# Shaping an antibody Fv against a Desulfovibrio DUF1653 protein

Arginine-rich surfaces pose a chemical problem: each arginine offers both a charge to pair with and a broad side chain to pack against. This site, on a DUF1653 domain-containing protein from Desulfovibrio, mixed several arginines with exposed aromatic rings and an acidic loop. Structures and outcomes alike were computed rather than measured, with each change judged from its predicted interface.

Target sequence: MAAIYRHFKGNYYQVVGEGLDTRDDSPIIIYRTLYPSDYALFSRPKAEFLGLARLPDWREVRRFTPVHETELPGEARALLRDSLPLPAHHLPPAD

Starting Fv: VH: EVQLVESGGDLVKPGGSLKLSCAASGFTFSSSTMSWVRQTPDKRLEWVATILQDGSDTYYPDSVKGRFTISRDNAKNTLYLQMSSLKSEDSAMYYCAREHYSDVKPQYYWGQGTLVTVSA VL: DIVMTQSPSSLTVTAGEKVTMSCTSSQSLDDNRDGINFLTWYQQKPGQPPKVLIYWGSTRYSGVPDRFTGSGSGTDFTLTISSVQAEDLAVYYCQNSDAKSPTFGGGTKLELK

Computed backbone of the complex, before any changes:
């Protein structure tokens, strides 16, 4: 079952993993868009991902709300993936 | 159906007082941040006051601070604006306004307004 | 208070022309955490209260035609109408959307020849 979320702006995302920020050892969520995007992967602190956003009217809402795959529009469902879309050539080669 | 109906606008003399009301229906009033916005005769829009959901926090621009008081009665679904020390520059159409964010889209509503005229 | 400044104060154009109007704020309106700008555009037609066109800087409100585009970030924002139509005769206002200080710009009046 894919870990799928809806941002409060209405866009859908798939969580692909959890990481660690090596600068302060804080957990991060790694996720991708279920719509066309210039970037393959995004990250943010886990506490922020699972936390509340404060809207302009000063109400708080879930920043990301979990959703079932059946709730996705067809275009978003077609973009679900089982693996990270990170090619091995993004880093400088070993000499 | 969301409705915001303002009342209490009148002709008053400088230095006078007036209390405006806004009757709200069709939404959960007690969970909404509410504002008063006025439109002056030259068509400029000016924010006048904001009150948070439970009435605990209120905010005003410097132009009305100390003269105007926003309040709400959540049991009656009614928003109020108490105005005192009125000046000619306070002459305007006063609107009750609501902005509320749901899961995926905000909802914005304005009333039709109530006219306040401050004139000698 | 955050000062919102709109320009020009008025425009006269013919139907079908592209129109651009600007709004600047005295402080940044960005929310860097969620990619939204605390900036709302309103349209007010004669005899009516204002209605929302664009929120979060660039998102169209439900029912707003796609000829209306909000753009910009930080302190500089633009409303563009790609092909002006007769029903677009109105005054357009920008607003800082933060409910604790939701100040308005002075407006841009759009007139058609």

Numbering ran sequentially along each chain. Initially, the heavy-chain CDR-H3 met target residues Leu55 to Arg59, the light-chain CDR-L3 met Pro56 to Trp58, and CDR-L1 reached His7 to Lys9, Arg44 and Arg63.

## Variant 1

Heavy-chain Y101K with light-chain R33K+A99V+K100R was predicted to destabilize the complex severely. Heavy-chain Tyr101 had packed against target Leu55 and Asp57, while its backbone hydrogen-bonded to Arg59. Losing that ring may have mattered, but the variant had no reliable pose and the swaps could not be separated. The starting design stayed.

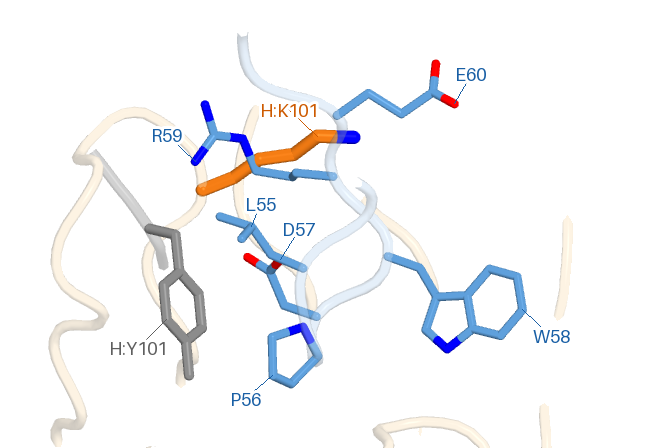
Heavy-chain Y101K laid onto the earlier pose near target Leu55, Asp57 and Arg59, with the old side chain gray, the new one orange and target residues blue. These views use one predicted model apiece and draw its polar contacts as dashes; some don't hold up in repeat predictions, and the text doesn't count them.

## Variant 2

Light-chain R33L+G35S+D98L+A99L gave a large predicted loss. In CDR-L3, Asp98 had hydrogen-bonded to target Trp58, and the Ala99 backbone to Pro56. Leucines there added grease and bulk to a polar contact, a possible cause, though the uncertain placement left the blame unassigned.

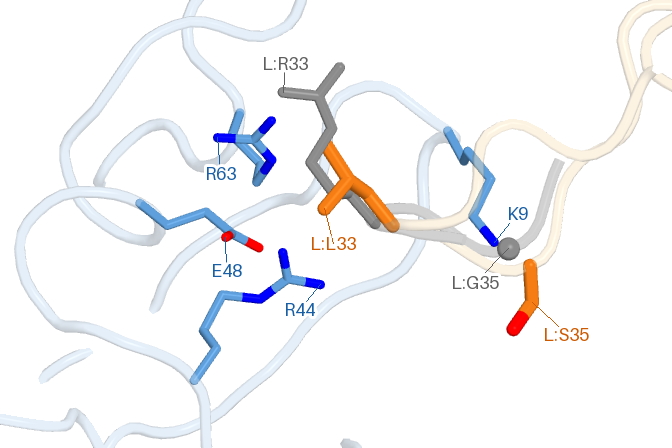
Light-chain R33L+G35S laid onto the earlier pose near target Lys9, Arg44, Glu48 and Arg63.

## Variant 3

Light-chain D98I alone was predicted to bind much worse, and no dependable pose emerged. Isoleucine could not reproduce the aspartate's hydrogen bond to target Trp58. Together with variant 2, this suggested that the position preferred a polar or acidic group, even beside an aromatic ring.

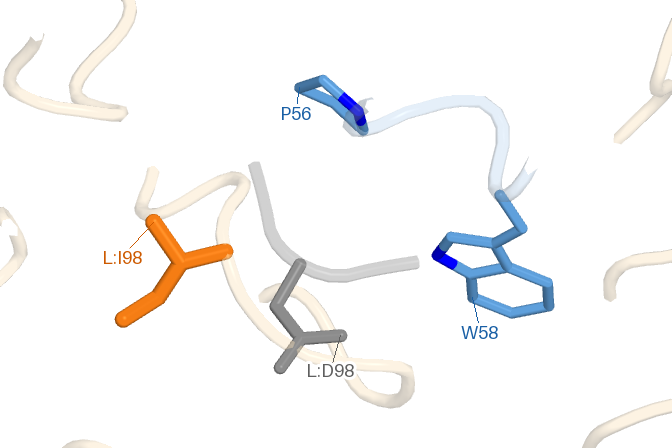
Light-chain D98I near target Pro56 and Trp58.

## Variant 4

Light-chain S97D underperformed in silico. Ser97, in CDR-L3, had rested against target Pro56. A carboxylate was plausibly a poor partner for that nonpolar ring, particularly with target Asp57 next along the loop, but the new geometry was too uncertain to confirm this.

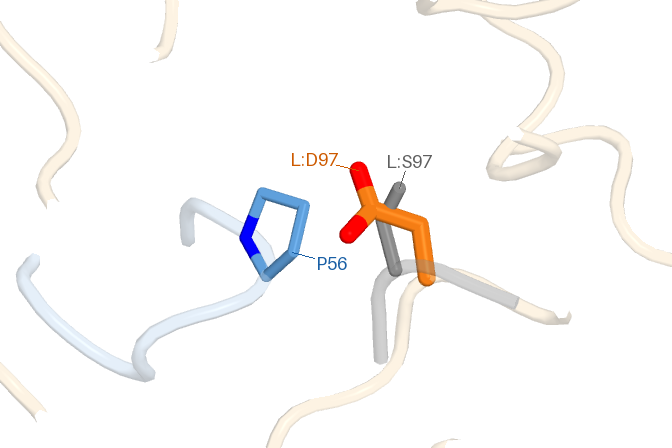
Light-chain S97D beside target Pro56.

## Variant 5

Heavy-chain S31Y+L52T+Y101M with light-chain A99K was predicted to diminish binding sharply. Heavy-chain Ser31 and Leu52 had only grazed the target, whereas Tyr101 and light-chain Ala99 had gripped its Pro56–Asp57 loop and neighbors. Disturbing that pair seemed the likelier cause, although the variant never settled into a trustworthy pose.

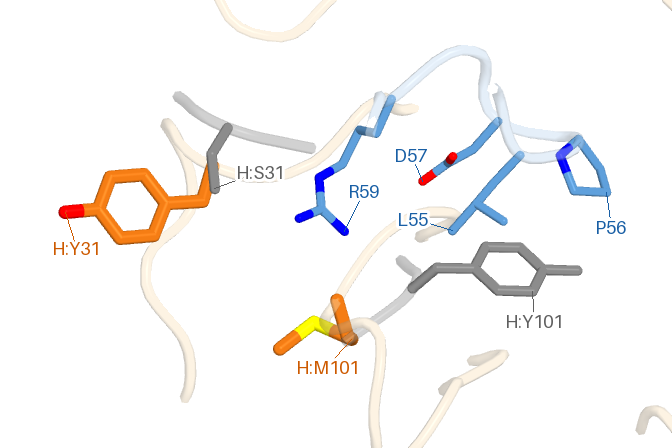
Heavy-chain S31Y+Y101M laid onto the earlier pose near target Leu55, Asp57 and Arg59.

## Variant 6

Heavy-chain V104G+P106Y with light-chain R33Y+P102A outperformed the starting design in silico and became the best design so far. Light-chain Arg33 had sat close to the like charge of target Arg63. Tyr33 packed against that arginine instead, retaining the contact with Glu48 and the backbone hydrogen bond to Arg44.

Heavy-chain Tyr106 reached target Pro56 and light-chain Ala102 reached Trp58, where neither proline had made steady contact; heavy-chain Gly104 only brushed Phe8 and Lys9. Heavy-chain Thr33 and Trp47 also closed around Trp58, while light-chain Asp98 and Ala99 lost their hydrogen bonds. Less repulsion and better packing probably outweighed those losses, but no single swap could take the credit.

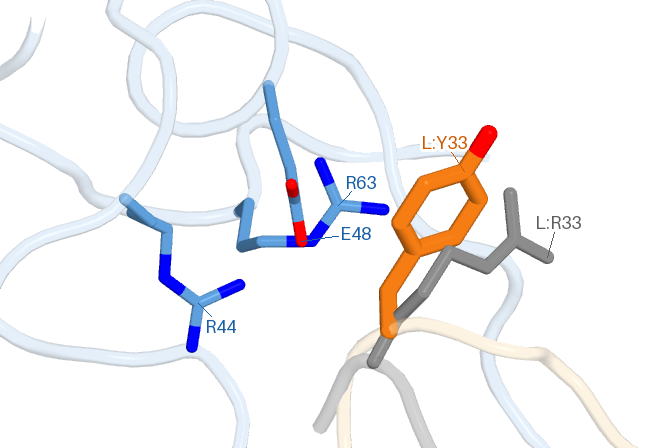
Light-chain R33Y among target Arg44, Glu48 and Arg63.

## Variant 7

Heavy-chain L52I+Y101W+Y106I with light-chain Y33R produced a steep predicted loss. In the best design so far, heavy-chain Tyr101 lay along target Leu55 to Asp57 and hydrogen-bonded to the Phe8 backbone. Tryptophan lacked its hydroxyl, and light-chain Arg33 restored a positive charge where the target presented Arg63. Either could have hurt; no credible pose distinguished them.

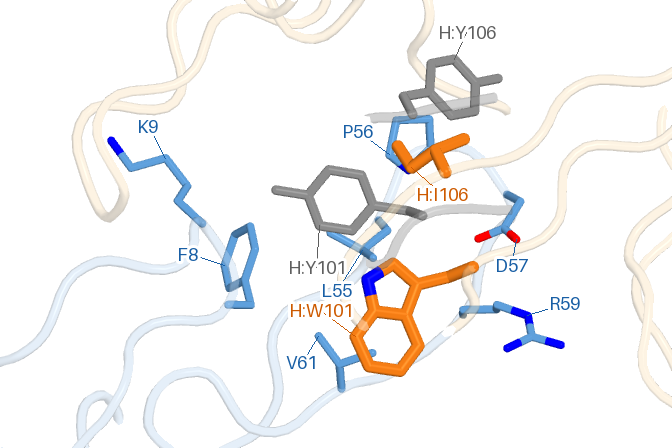
Heavy-chain Y101W+Y106I near target Phe8, Leu55, Pro56 and Asp57.

## Variant 8

Light-chain Y55K was predicted to destabilize the complex greatly. Although a framework residue, Tyr55 had packed on target Pro56. Aromatic faces suit proline rings, and a flexible, charged lysine was presumably a poor substitute, though its placement remained unresolved.

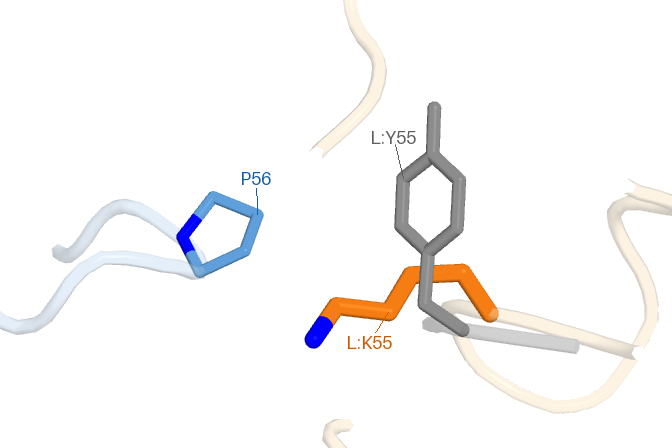
Light-chain Y55K laid onto the earlier pose beside target Pro56.

## Variant 9

Heavy-chain Y101R+D103G with light-chain Y33N+D34F underperformed badly in silico, leaving no convincing pose. Heavy-chain Asp103 had formed a salt bridge with target Arg6, and light-chain Asp34 with Arg44 and Arg63. Removing these acids and adding an arginine probably suited the basic surface poorly, but two packing tyrosines disappeared as well.

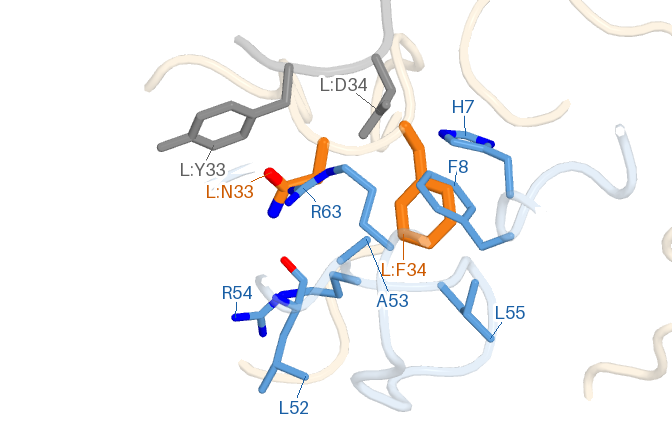
Light-chain Y33N+D34F laid onto the earlier pose near target His7, Phe8, Arg54 and Arg63.

## Variant 10

Heavy-chain T50R was predicted to bind worse. Arginine at this CDR-H2 position still packed on target Trp58, but heavy-chain Thr33, Trp47 and Tyr59 all lost contact with that ring. The longer side chain apparently disrupted the pocket, and new contacts from heavy-chain Gln53 and light-chain Ser97 did not compensate.

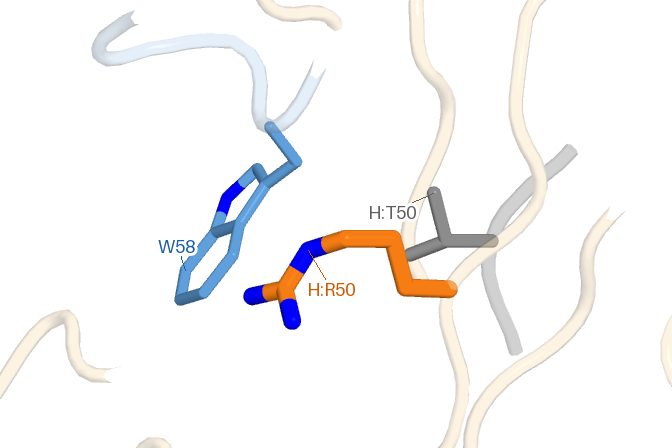
Heavy-chain T50R against target Trp58.

## Variant 11

Heavy-chain S35T left predicted binding essentially unchanged and was not retained. Ser35, in CDR-H1, had made no steady contact, and threonine's extra methyl merely skimmed target Trp58. Heavy-chain Gln53 picked up packing on Arg59 without evident benefit.

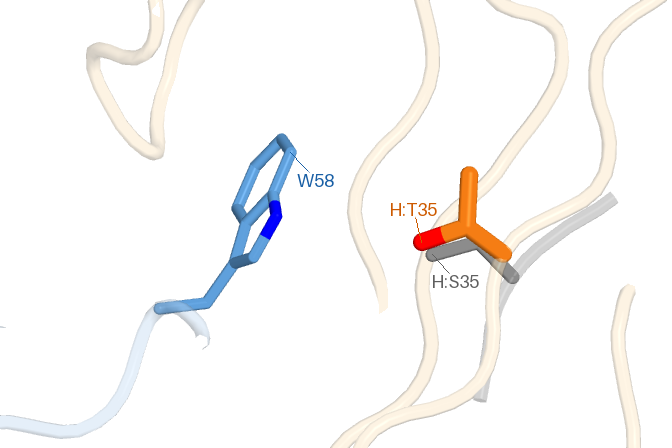
Heavy-chain S35T near target Trp58.

## Variant 12

Heavy-chain D103W was predicted to boost binding and was carried forward. The CDR-H3 aspartate had paired with target Arg6; tryptophan gave up that salt bridge but spread across Arg6, His7, Phe8 and Gly10. Broad packing seemed worth more than an ion pair here, perhaps because the target's glycine left room for a flat ring.

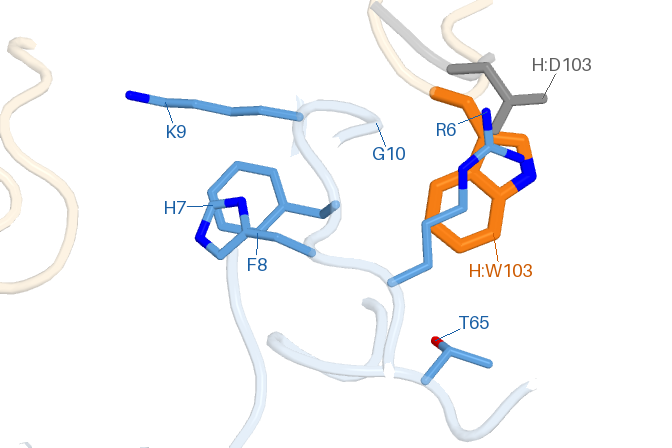
Heavy-chain D103W against target Arg6, His7, Phe8 and Gly10.

## Variant 13

For heavy-chain Q53D+E99R+W103D with light-chain Y33N, the predicted loss was large. Heavy-chain Asp103 scarcely reached target Arg6, and Arg99 lost the glutamate's hydrogen bond to Trp58, from which Thr33 and Trp47 also withdrew. Light-chain Asn33 kept its backbone bond to Arg44 but no longer packed on Glu48 or Arg63. The damage appeared spread across the interface.

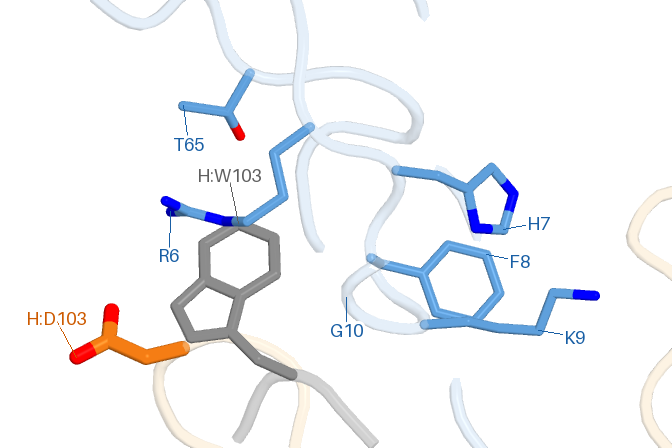
Heavy-chain W103D near target Arg6, His7, Phe8 and Gly10.

## Variant 14

Light-chain D34N was predicted to diminish binding drastically. Asp34, in CDR-L1, had bridged target Arg44 and Arg63 and hydrogen-bonded to His7. Asparagine was nearly the same size but neutral, so the negative charge was probably essential, although no firm pose showed the consequences.

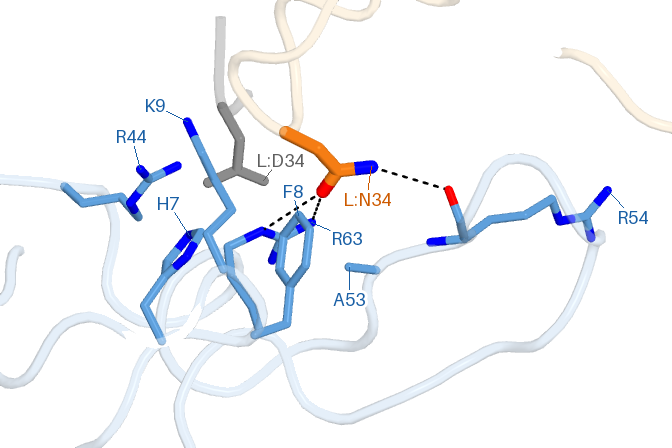
Light-chain D34N near target His7, Arg44 and Arg63.

## Variant 15

Heavy-chain S35N+E99Q+Y106F with light-chain A102Y performed about the same in silico and was not adopted. Heavy-chain Gln99 kept the hydrogen bond to target Trp58 and added one to the Pro56 backbone, while Phe106 still packed on Pro56. Light-chain Tyr102 stayed against Trp58, though heavy-chain Leu52 lost touch with it. Unless effects cancelled, neither the charge at heavy-chain 99 nor the hydroxyl at 106 was required.

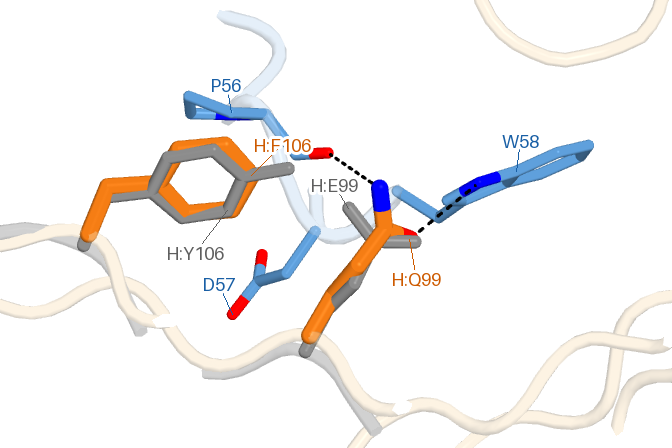
Heavy-chain E99Q+Y106F beside target Pro56, Asp57 and Trp58.

## Variant 16

Heavy-chain W103Q brought a predicted loss. Glutamine still packed on target Arg6 but left His7, Phe8 and Gly10, suggesting that a narrow side chain covered too little of this patch.

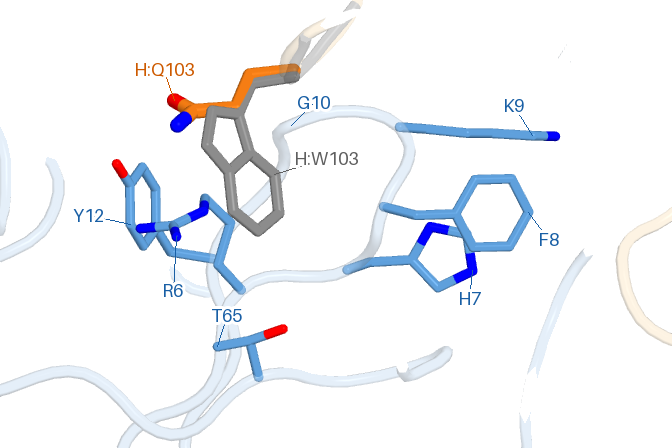
Heavy-chain W103Q near target Arg6, His7, Phe8 and Gly10.

## Variant 17

Light-chain S101R made no appreciable predicted difference and was set aside. The CDR-L3 serine had been at the fringe of target Trp58, and arginine made no steady contact, consistent with a position that contributed little.

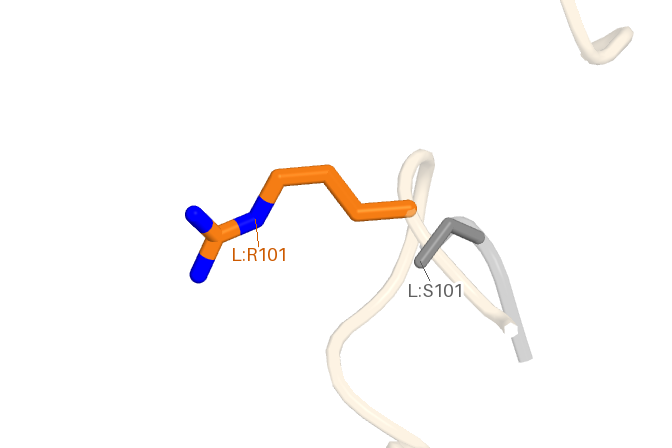
Light-chain S101R, with no target residue close enough to draw.

## Variant 18

Heavy-chain W103G was predicted to bind far worse. Glycine made no steady contact, and new packing of light-chain Ile36 on target Phe8 did not make up for it. The larger loss than with glutamine supported the inference that coverage of this patch mattered, though added loop flexibility may also have contributed.

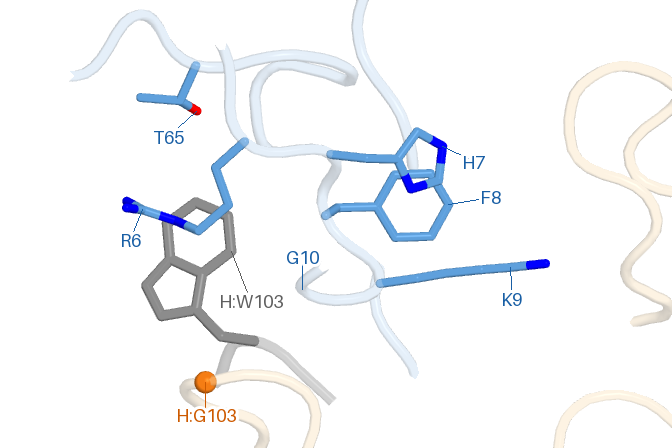
Heavy-chain W103G near target Arg6, His7, Phe8 and Gly10.

## What the target asked of a binder

Variant 12 was the overall best, carrying heavy-chain D103W+V104G+P106Y and light-chain R33Y+P102A. It was predicted to bind far better than the start, with a moderately confident interface.

Final Fv: VH: EVQLVESGGDLVKPGGSLKLSCAASGFTFSSSTMSWVRQTPDKRLEWVATILQDGSDTYYPDSVKGRFTISRDNAKNTLYLQMSSLKSEDSAMYYCAREHYSWGKYQYYWGQGTLVTVSA VL: DIVMTQSPSSLTVTAGEKVTMSCTSSQSLDDNYDGINFLTWYQQKPGQPPKVLIYWGSTRYSGVPDRFTGSGSGTDFTLTISSVQAEDLAVYYCQNSDAKSATFGGGTKLELK

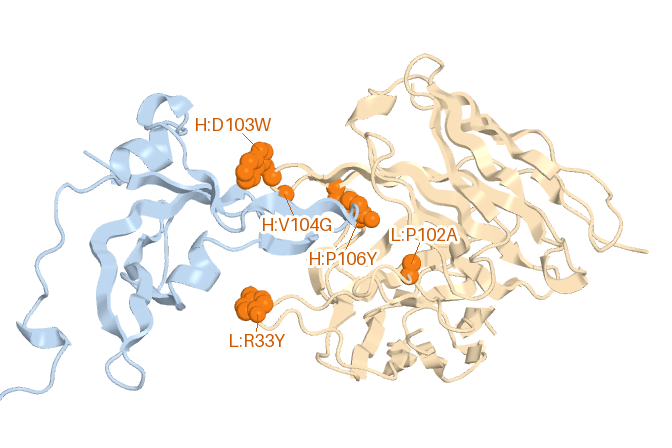
The whole final complex, with the target pale blue, the binder pale orange and side chains differing from the start as orange spheres.

The predictions favored acids at selected basic spots and aromatic rings over broad patches. Single swaps gave the clearest support for light-chain Asp34 between target Arg44 and Arg63, heavy-chain Trp103 across Arg6 to Gly10, and light-chain Tyr55 on Pro56. They also favored keeping light-chain Asp98, which ended up paired with target Arg54, and compact heavy-chain Thr50 in the pocket around Trp58.

Evidence from combined swaps was less direct. It favored heavy-chain Tyr101 along target Leu55 to Asp57, an aromatic at heavy-chain 106 on Pro56, a hydrogen-bonding glutamate or glutamine at heavy-chain 99 beside Trp58, and light-chain Tyr33 against Arg63.

The predictions disfavored neutralizing light-chain Asp34, making light-chain 98 hydrophobic, shrinking heavy-chain Trp103, placing charges at light-chain 55 or 97 beside target Pro56, and crowding target Trp58 with arginine at heavy-chain 50.